Minibinder variants against an HslVU ATPase subunit-like protein

The target was the ATP-dependent protease HslVU (ClpYQ) ATPase subunit-like protein from Marinobacter lipolyticus.

Target sequence: MNNDLFEKATRLNETLFEQFSKAAEMQMDAFRRYADVTMEQAQKVSEVRDLEGLKAVTGDQAETLKSLSEQFSNDWKAWQDYFNETREQVRKVFEKAPEPDATPAKTTPKAAK

Starting binder: SKPAEVAAIYVNVATVTREAVDALERIKERGLTEDDEEEVAEILEDTRSFIRSAIKELAKLLQ

Predicted complex (target, then binder):
Amino acid sequence: MNNDLFEKATRLNETLFEQFSKAAEMQMDAFRRYADVTMEQAQKVSEVRDLEGLKAVTGDQAETLKSLSEQFSNDWKAWQDYFNETREQVRKVFEKAPEPDATPAKTTPKAAK
Amino acid sequence: SKPAEVAAIYVNVATVTREAVDALERIKERGLTEDDEEEVAEILEDTRSFIRSAIKELAKLLQ
């Protein structure tokens, strides 16, 4: 309960920071590819001579960019949920001492976000 | 012209996205800390919001 639990929580906290750095790096790589694709699209659009061609080139690429952007957002959100949940569990291990003081005012709550 | 306006929107998206990556790289190089998580998330979310606005602008130009 005591030392072993605290040591596991400490290691998890250290691992969590490494995972944060890795998740951020993956998002940076995705954004870099996104920028490259978008710049190439700008060059293609500059060569278009009629409205129908402009709509065709831009429509396909905008849908692809939208899909990639949604994938980035979903991946980041899933990681943030995991990170926040894990960090809260670690915090509870180090704060498990709120002993049996509670009885009187069973109010609430969870104060902060 | 419309092609030039569309191209400018794409260039702005690429520029903002690269600047966001560069800012994140600078944070990482100086030593990423737990306090940086909020700043990193804000940069990513702002960039994503900019991209969505740019896509809407493209749709307006092509009506």

All structures and outcomes here were computed predictions, not laboratory measurements.

Variant 1. Binder mutations Arg18Gln, Lys28Asp and Glu34Lys versus the starting design, the first parent: predicted binding was far weaker. The three original residues had formed salt bridges with target Asp36, Glu25 and Arg87, respectively. Neutralizing one charge and reversing two probably spoiled this pairing, although no reliable complex emerged to inspect.

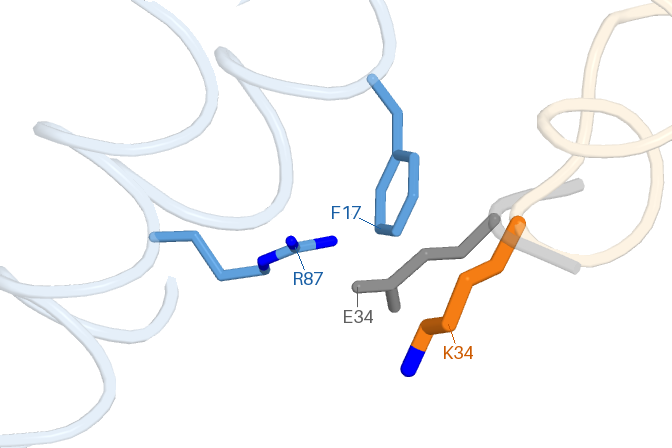
Glu34Lys with target Phe17 and Arg87, showing the old side chain in gray, the new one in orange and target residues in blue. Here and below, any dashes link polar atoms that lie close in one sampled model; the discussion ignores those that don't recur across predictions.

Variant 2. Against the target, the Tyr10Phe/Ala41Pro variant was predicted to perform far worse than the parent. Its placement was uncertain. Binder Tyr10 had lain against target Thr38, Gln41, Ala42, Val45, Thr58 and Leu65, and binder Ala41 against target Trp76. Phenylalanine removed only a hydroxyl, whereas proline could have broken the second helix.

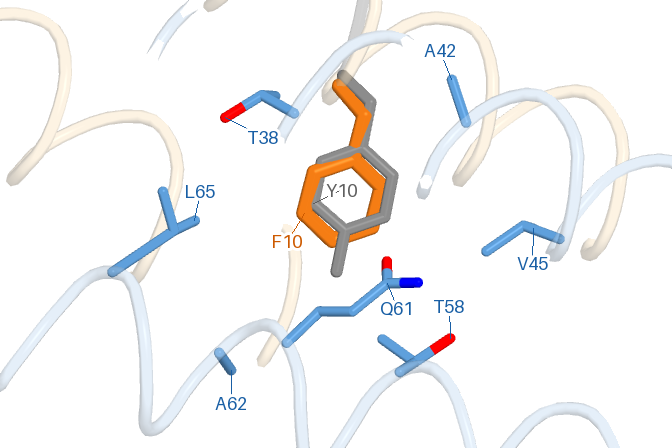
Tyr10Phe with target Thr38, Ala42, Val45 and Leu65.

Variant 3. The Tyr10Gln/Val21Glu variant was expected to bind much less strongly, and could not be positioned reliably. Binder Val21, on the first helix, had nestled against target Met28, Phe31 and Arg32. Burying a carboxylate in that largely nonpolar patch may have been costly, but this could not be separated from losing the tyrosine ring.

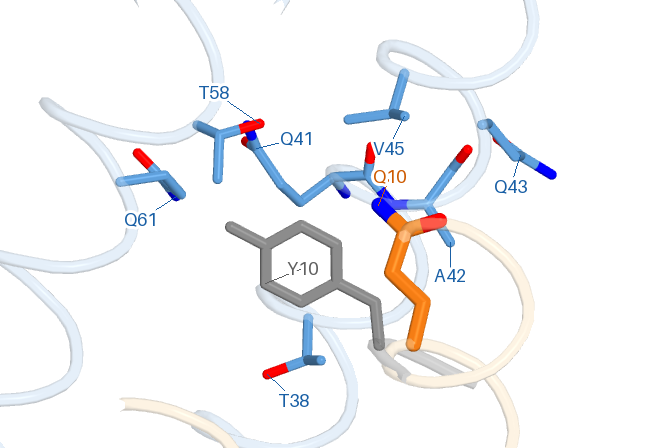
Tyr10Gln, overlaid on the parent's pose, with target Thr38, Gln41, Ala42 and Val45.

Variant 4. For Asp35Glu/Ile55Leu, modelled binding was stronger than the parent's, and this became the new parent. Binder position 35 had no consistent target contact in either form, while Leu55 met target Leu65 and Lys66 just as isoleucine had. Binder Leu62 lost touch with target Lys55. The contacts did not explain the gain, though both new residues generally favor helices more.

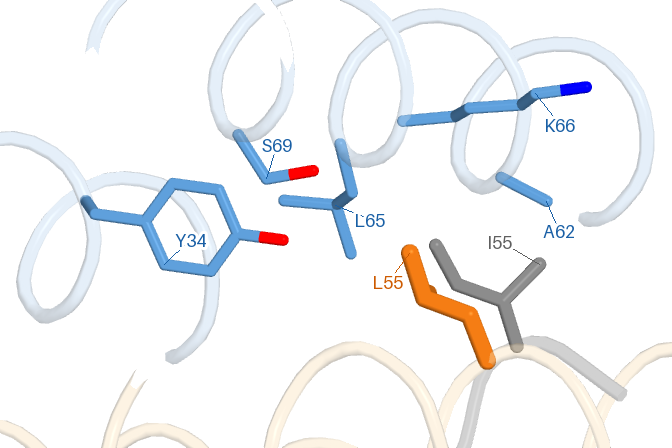
Ile55Leu with target Leu65 and Lys66.

Variant 5. Thr33Ser/Glu37Lys/Leu44Lys versus the parent: far weaker in the prediction, with no dependable binding geometry. Thr33, in the binder's loop, had only grazed target Phe17. Binder Glu37 had paired with target Arg87 beside Phe17, Phe20 and Phe83, and binder Leu44 had rested on target Gln27, Phe31 and Trp76. The lysines probably brought repulsion at one site and a buried charge at the other.

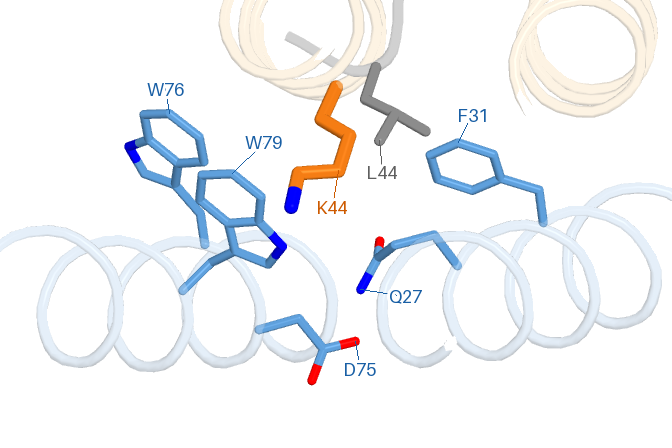
Leu44Lys with target Gln27, Phe31 and Trp76.

Variant 6. The Arg48Lys/Leu55Val variant performed worse than the parent in the model. Binder Arg48 had hydrogen-bonded to target Ser73; lysine instead bonded to Gln27 and lay along Phe31, Phe72 and Trp76. The shorter Val55 kept target Lys66 but lost Leu65, and binder Val11 lost target Met39. Thinner hydrophobic packing or a charge among aromatic rings could have been responsible.

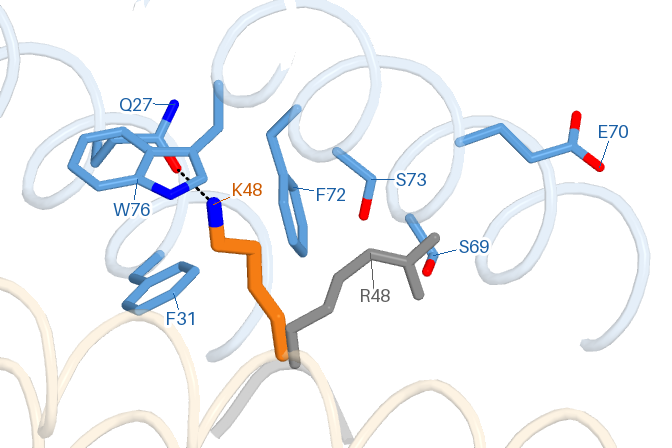
Arg48Lys with target Gln27, Phe31, Phe72, Ser73 and Trp76.

Variant 7. The Lys2Phe/Val21Trp variant was predicted to bind much less strongly. No trustworthy arrangement was found. Binder Lys2 had merely brushed target Leu54, whereas Val21 sat against target Met28, Phe31 and Arg32. Tryptophan may have been too large there; together with variant 3, this suggested a need for a compact, nonpolar side chain.

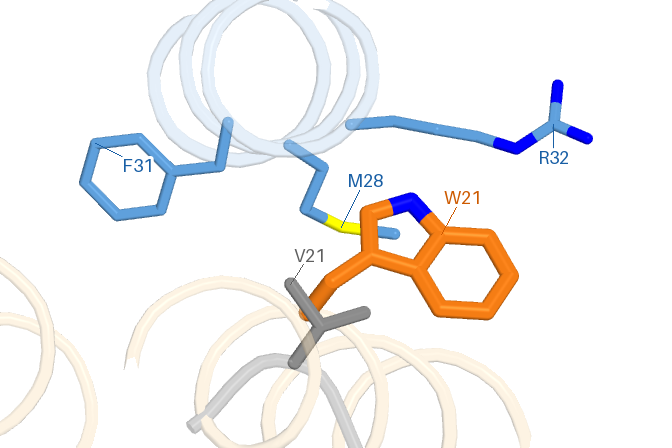
Val21Trp with target Met28, Phe31 and Arg32.

Variant 8. For Val6Ile/Lys28Leu/Leu44Tyr, computed binding fell far below the parent's. The binder shifted on the target. Its Ile6 reached target Leu54 as well as Val45, while its Leu28 traded the salt bridge to target Glu25 for contact with Ala24. Binder Tyr44 left target Gln27 and Phe31 for Phe72, retaining Trp76. Contacts with target Phe17, Ser21 and Tyr34 were lost elsewhere, perhaps because the larger ring displaced the helices.

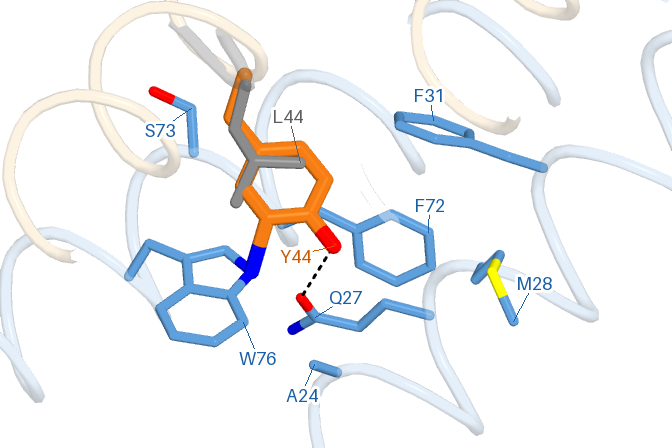
Leu44Tyr, with the parent overlaid on the new pose, beside target Gln27, Phe31, Phe72 and Trp76.

Variant 9. Tyr10Pro/Glu37Asp/Leu58Glu versus the parent: expected to be far weaker. The complex was poorly defined. In this parent, binder Tyr10 also hydrogen-bonded to target Gln61, and binder Leu58 touched target Thr58. Proline probably disrupted the first helix, and Glu58 put a charge at a packing position. Asp37 shortened the partner of target Arg87 but kept its charge.

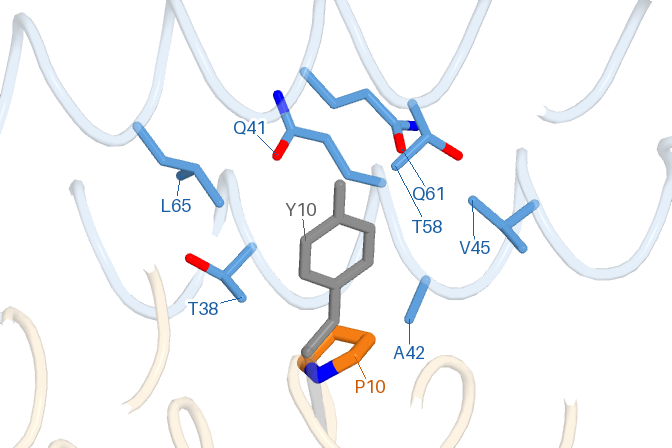
Tyr10Pro, overlaid on the parent's pose, with target Thr38, Val45, Gln61 and Leu65.

Variant 10. The Ala14Leu/Leu24Gln variant fared far worse than the parent in the prediction, which settled on no clear complex. Binder Ala14 had fitted against target Ala35, Thr38 and Met39, where leucine may have lacked room. Glutamine at binder position 24 also made a hydrophobic contact with target Met28 polar.

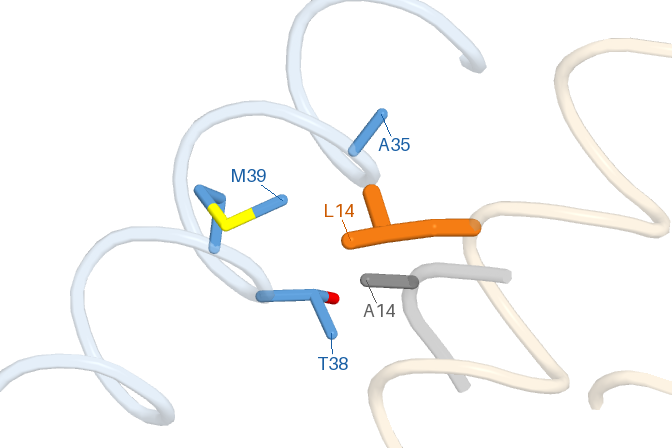
Ala14Leu with target Ala35, Thr38 and Met39.

Variant 11. The Tyr10Phe/Arg18Glu variant was expected to bind much less strongly, and its orientation was unresolved. Binder Phe10 lacked the hydroxyl for bonding to target Gln61, and binder Glu18 replaced the salt bridge to target Asp36 with a likely repulsion. Both variants that removed Arg18 had done badly, though each carried other mutations.

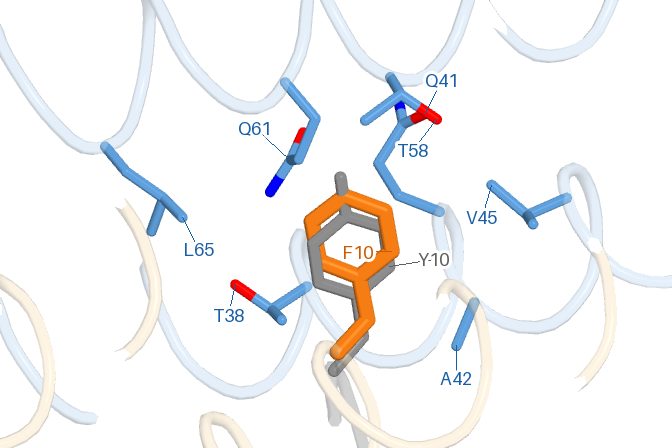
Tyr10Phe with target Thr38, Val45, Gln61 and Leu65.

Variant 12. For Glu34Phe/Leu44Asn, predicted binding was weaker than the parent's. Binder Phe34 gave up a hydrogen bond to target Asn13 and spread across Asn13, Leu16, Phe17 and Phe83, while binder Glu37 lost target Phe17 and its salt bridge to Arg87. Binder Asn44 kept leucine's three neighbors, but an amide probably suited the aromatic surface less well. Added packing evidently did not compensate.

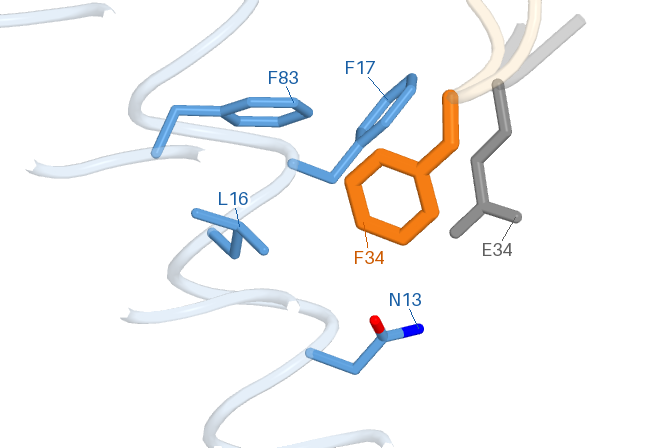
Glu34Phe with target Asn13, Leu16, Phe17 and Phe83.

Variant 13. Ala41Asn/Leu44Ile versus the parent: stronger in the model, and carried forward as the new parent. Binder Ala41 had only skimmed target Phe20 and Trp76, whereas asparagine hydrogen-bonded to Trp76 and Gln80. Binder Ile44 preserved aliphatic packing against target Gln27, Phe31 and Trp76, although binder Glu37 lost target Phe17. The new bonds were a plausible source of the gain, but neither mutation was tried alone.

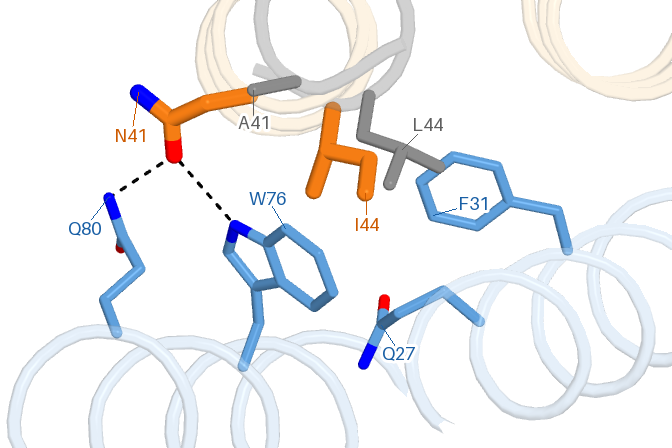
Leu44Ile and Ala41Asn with target Gln27, Phe31, Trp76 and Gln80.

Variant 14. Against the target, the Val6Pro/Leu62Tyr variant was computed to perform far worse than the parent. It had no well-supported placement. Near the binder's two ends, Val6 had covered target Val45 and Leu54, and Leu62 had covered target Leu54 and Thr58. Proline may have distorted the first helix, or tyrosine may have crowded this shared patch.

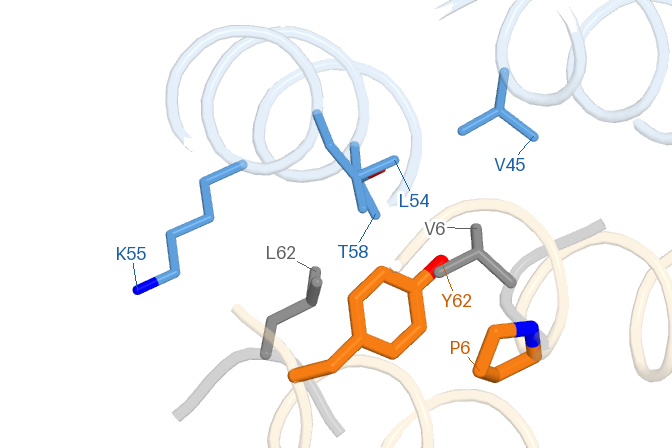
Val6Pro and Leu62Tyr, overlaid on the parent's pose, with target Val45, Leu54 and Thr58.

Variant 15. The Pro3Val/Ile44Ala variant was predicted to bind much less strongly, and its position remained ambiguous. Binder Pro3 had touched target Leu54 from the start of the first helix, where proline is well tolerated. Alanine at binder position 44 probably left a gap beside target Phe31 and Trp76, though either mutation could have mattered.

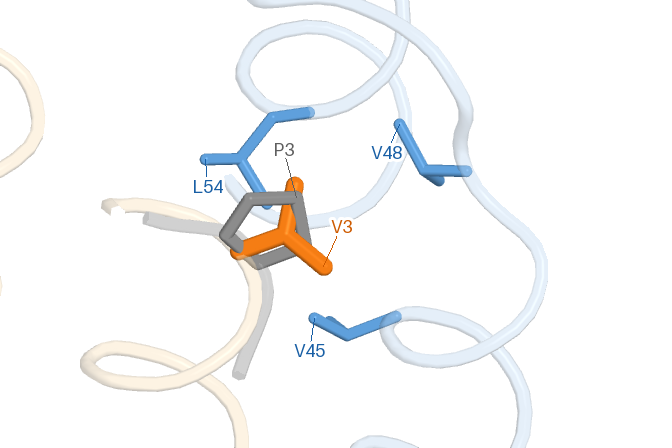
Pro3Val with target Val45, Val48 and Leu54.

Variant 16. For Tyr10Gln/Val11Lys/Arg48Asn, modelled binding was stronger than the parent's, and this became the new parent. Binder Gln10 kept target Thr38, Gln41 and Ala42 but relinquished Val45, Gln61 and Leu65. Binder Lys11 added target Ala42 to Met39, presumably through its long hydrocarbon stem. Binder Asn48 lost the hydrogen bond to target Ser73 but fitted against Phe31, Phe72 and Ser73, without the charge lysine had brought in variant 6. Binder Glu45 gained a hydrogen bond to target Gln80, and binder Leu58 lost target Thr58. No single mutation could be credited, but Tyr10 was dispensable here, which pointed to Val21Glu as the likelier problem in variant 3.

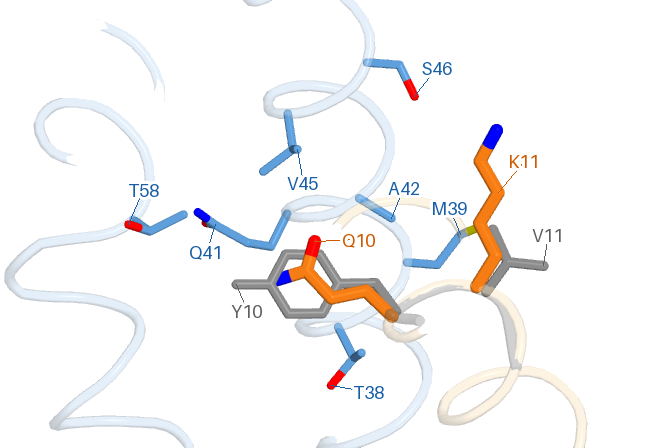
Tyr10Gln and Val11Lys with target Thr38, Met39, Gln41 and Ala42.

Variant 17. Glu37Asp/Arg52Lys versus the parent: about equivalent in predicted binding, so the parent was retained. Binder Asp37 kept the salt bridge to target Arg87 and the contacts with Phe20 and Phe83, suggesting that charge mattered more than length. Binder Lys52 lost only arginine's marginal contact with target Ser73.

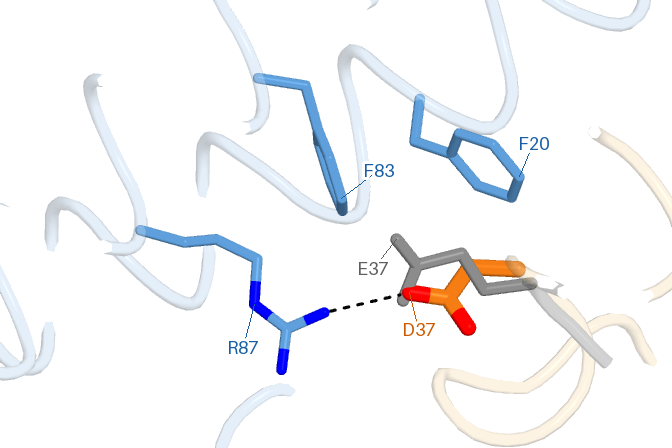
Glu37Asp with target Phe20, Phe83 and Arg87.

Variant 16 was the best design, predicted to bind far more strongly than the start, with a confidently modelled interface. It carried Tyr10Gln, Val11Lys, Asp35Glu, Ala41Asn, Leu44Ile, Arg48Asn and Ile55Leu. The earlier contacts of binder Asn41 and Leu55 were not evident in the final model, leaving their roles uncertain.

Final binder: SKPAEVAAIQKNVATVTREAVDALERIKERGLTEEDEEEVNEIIEDTNSFIRSALKELAKLLQ

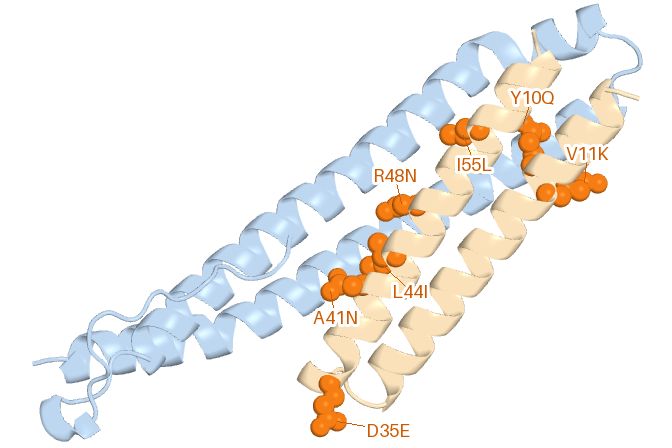
The final complex, with the target in pale blue, the binder in pale orange and side chains differing from the start as orange spheres.

The predictions favored two intact helices with closely fitted nonpolar side chains: small Ala14 against target Ala35, Thr38 and Met39; compact Val21 against target Phe31 and Arg32; Leu24 against target Met28; and a medium aliphatic residue at position 44 against target Phe31 and Trp76. Binder Pro3, Val6 and Leu62 covered target Leu54, and binder Leu32 and Val40 covered target Phe20. Neutral amides were accommodated at binder positions 10, 41 and 48.

Around this core, the models favored complementary charges: binder Arg18 with target Asp36, binder Glu25 with target Arg32, binder Lys28 with target Glu25, and either acid at binder position 37 with target Arg87. Although mutations were always combined, the predictions argued against reversing these charges, putting proline within a helix, enlarging position 14 or 21, burying a charge at 21 or 44, and making 44 tiny, polar or aromatic.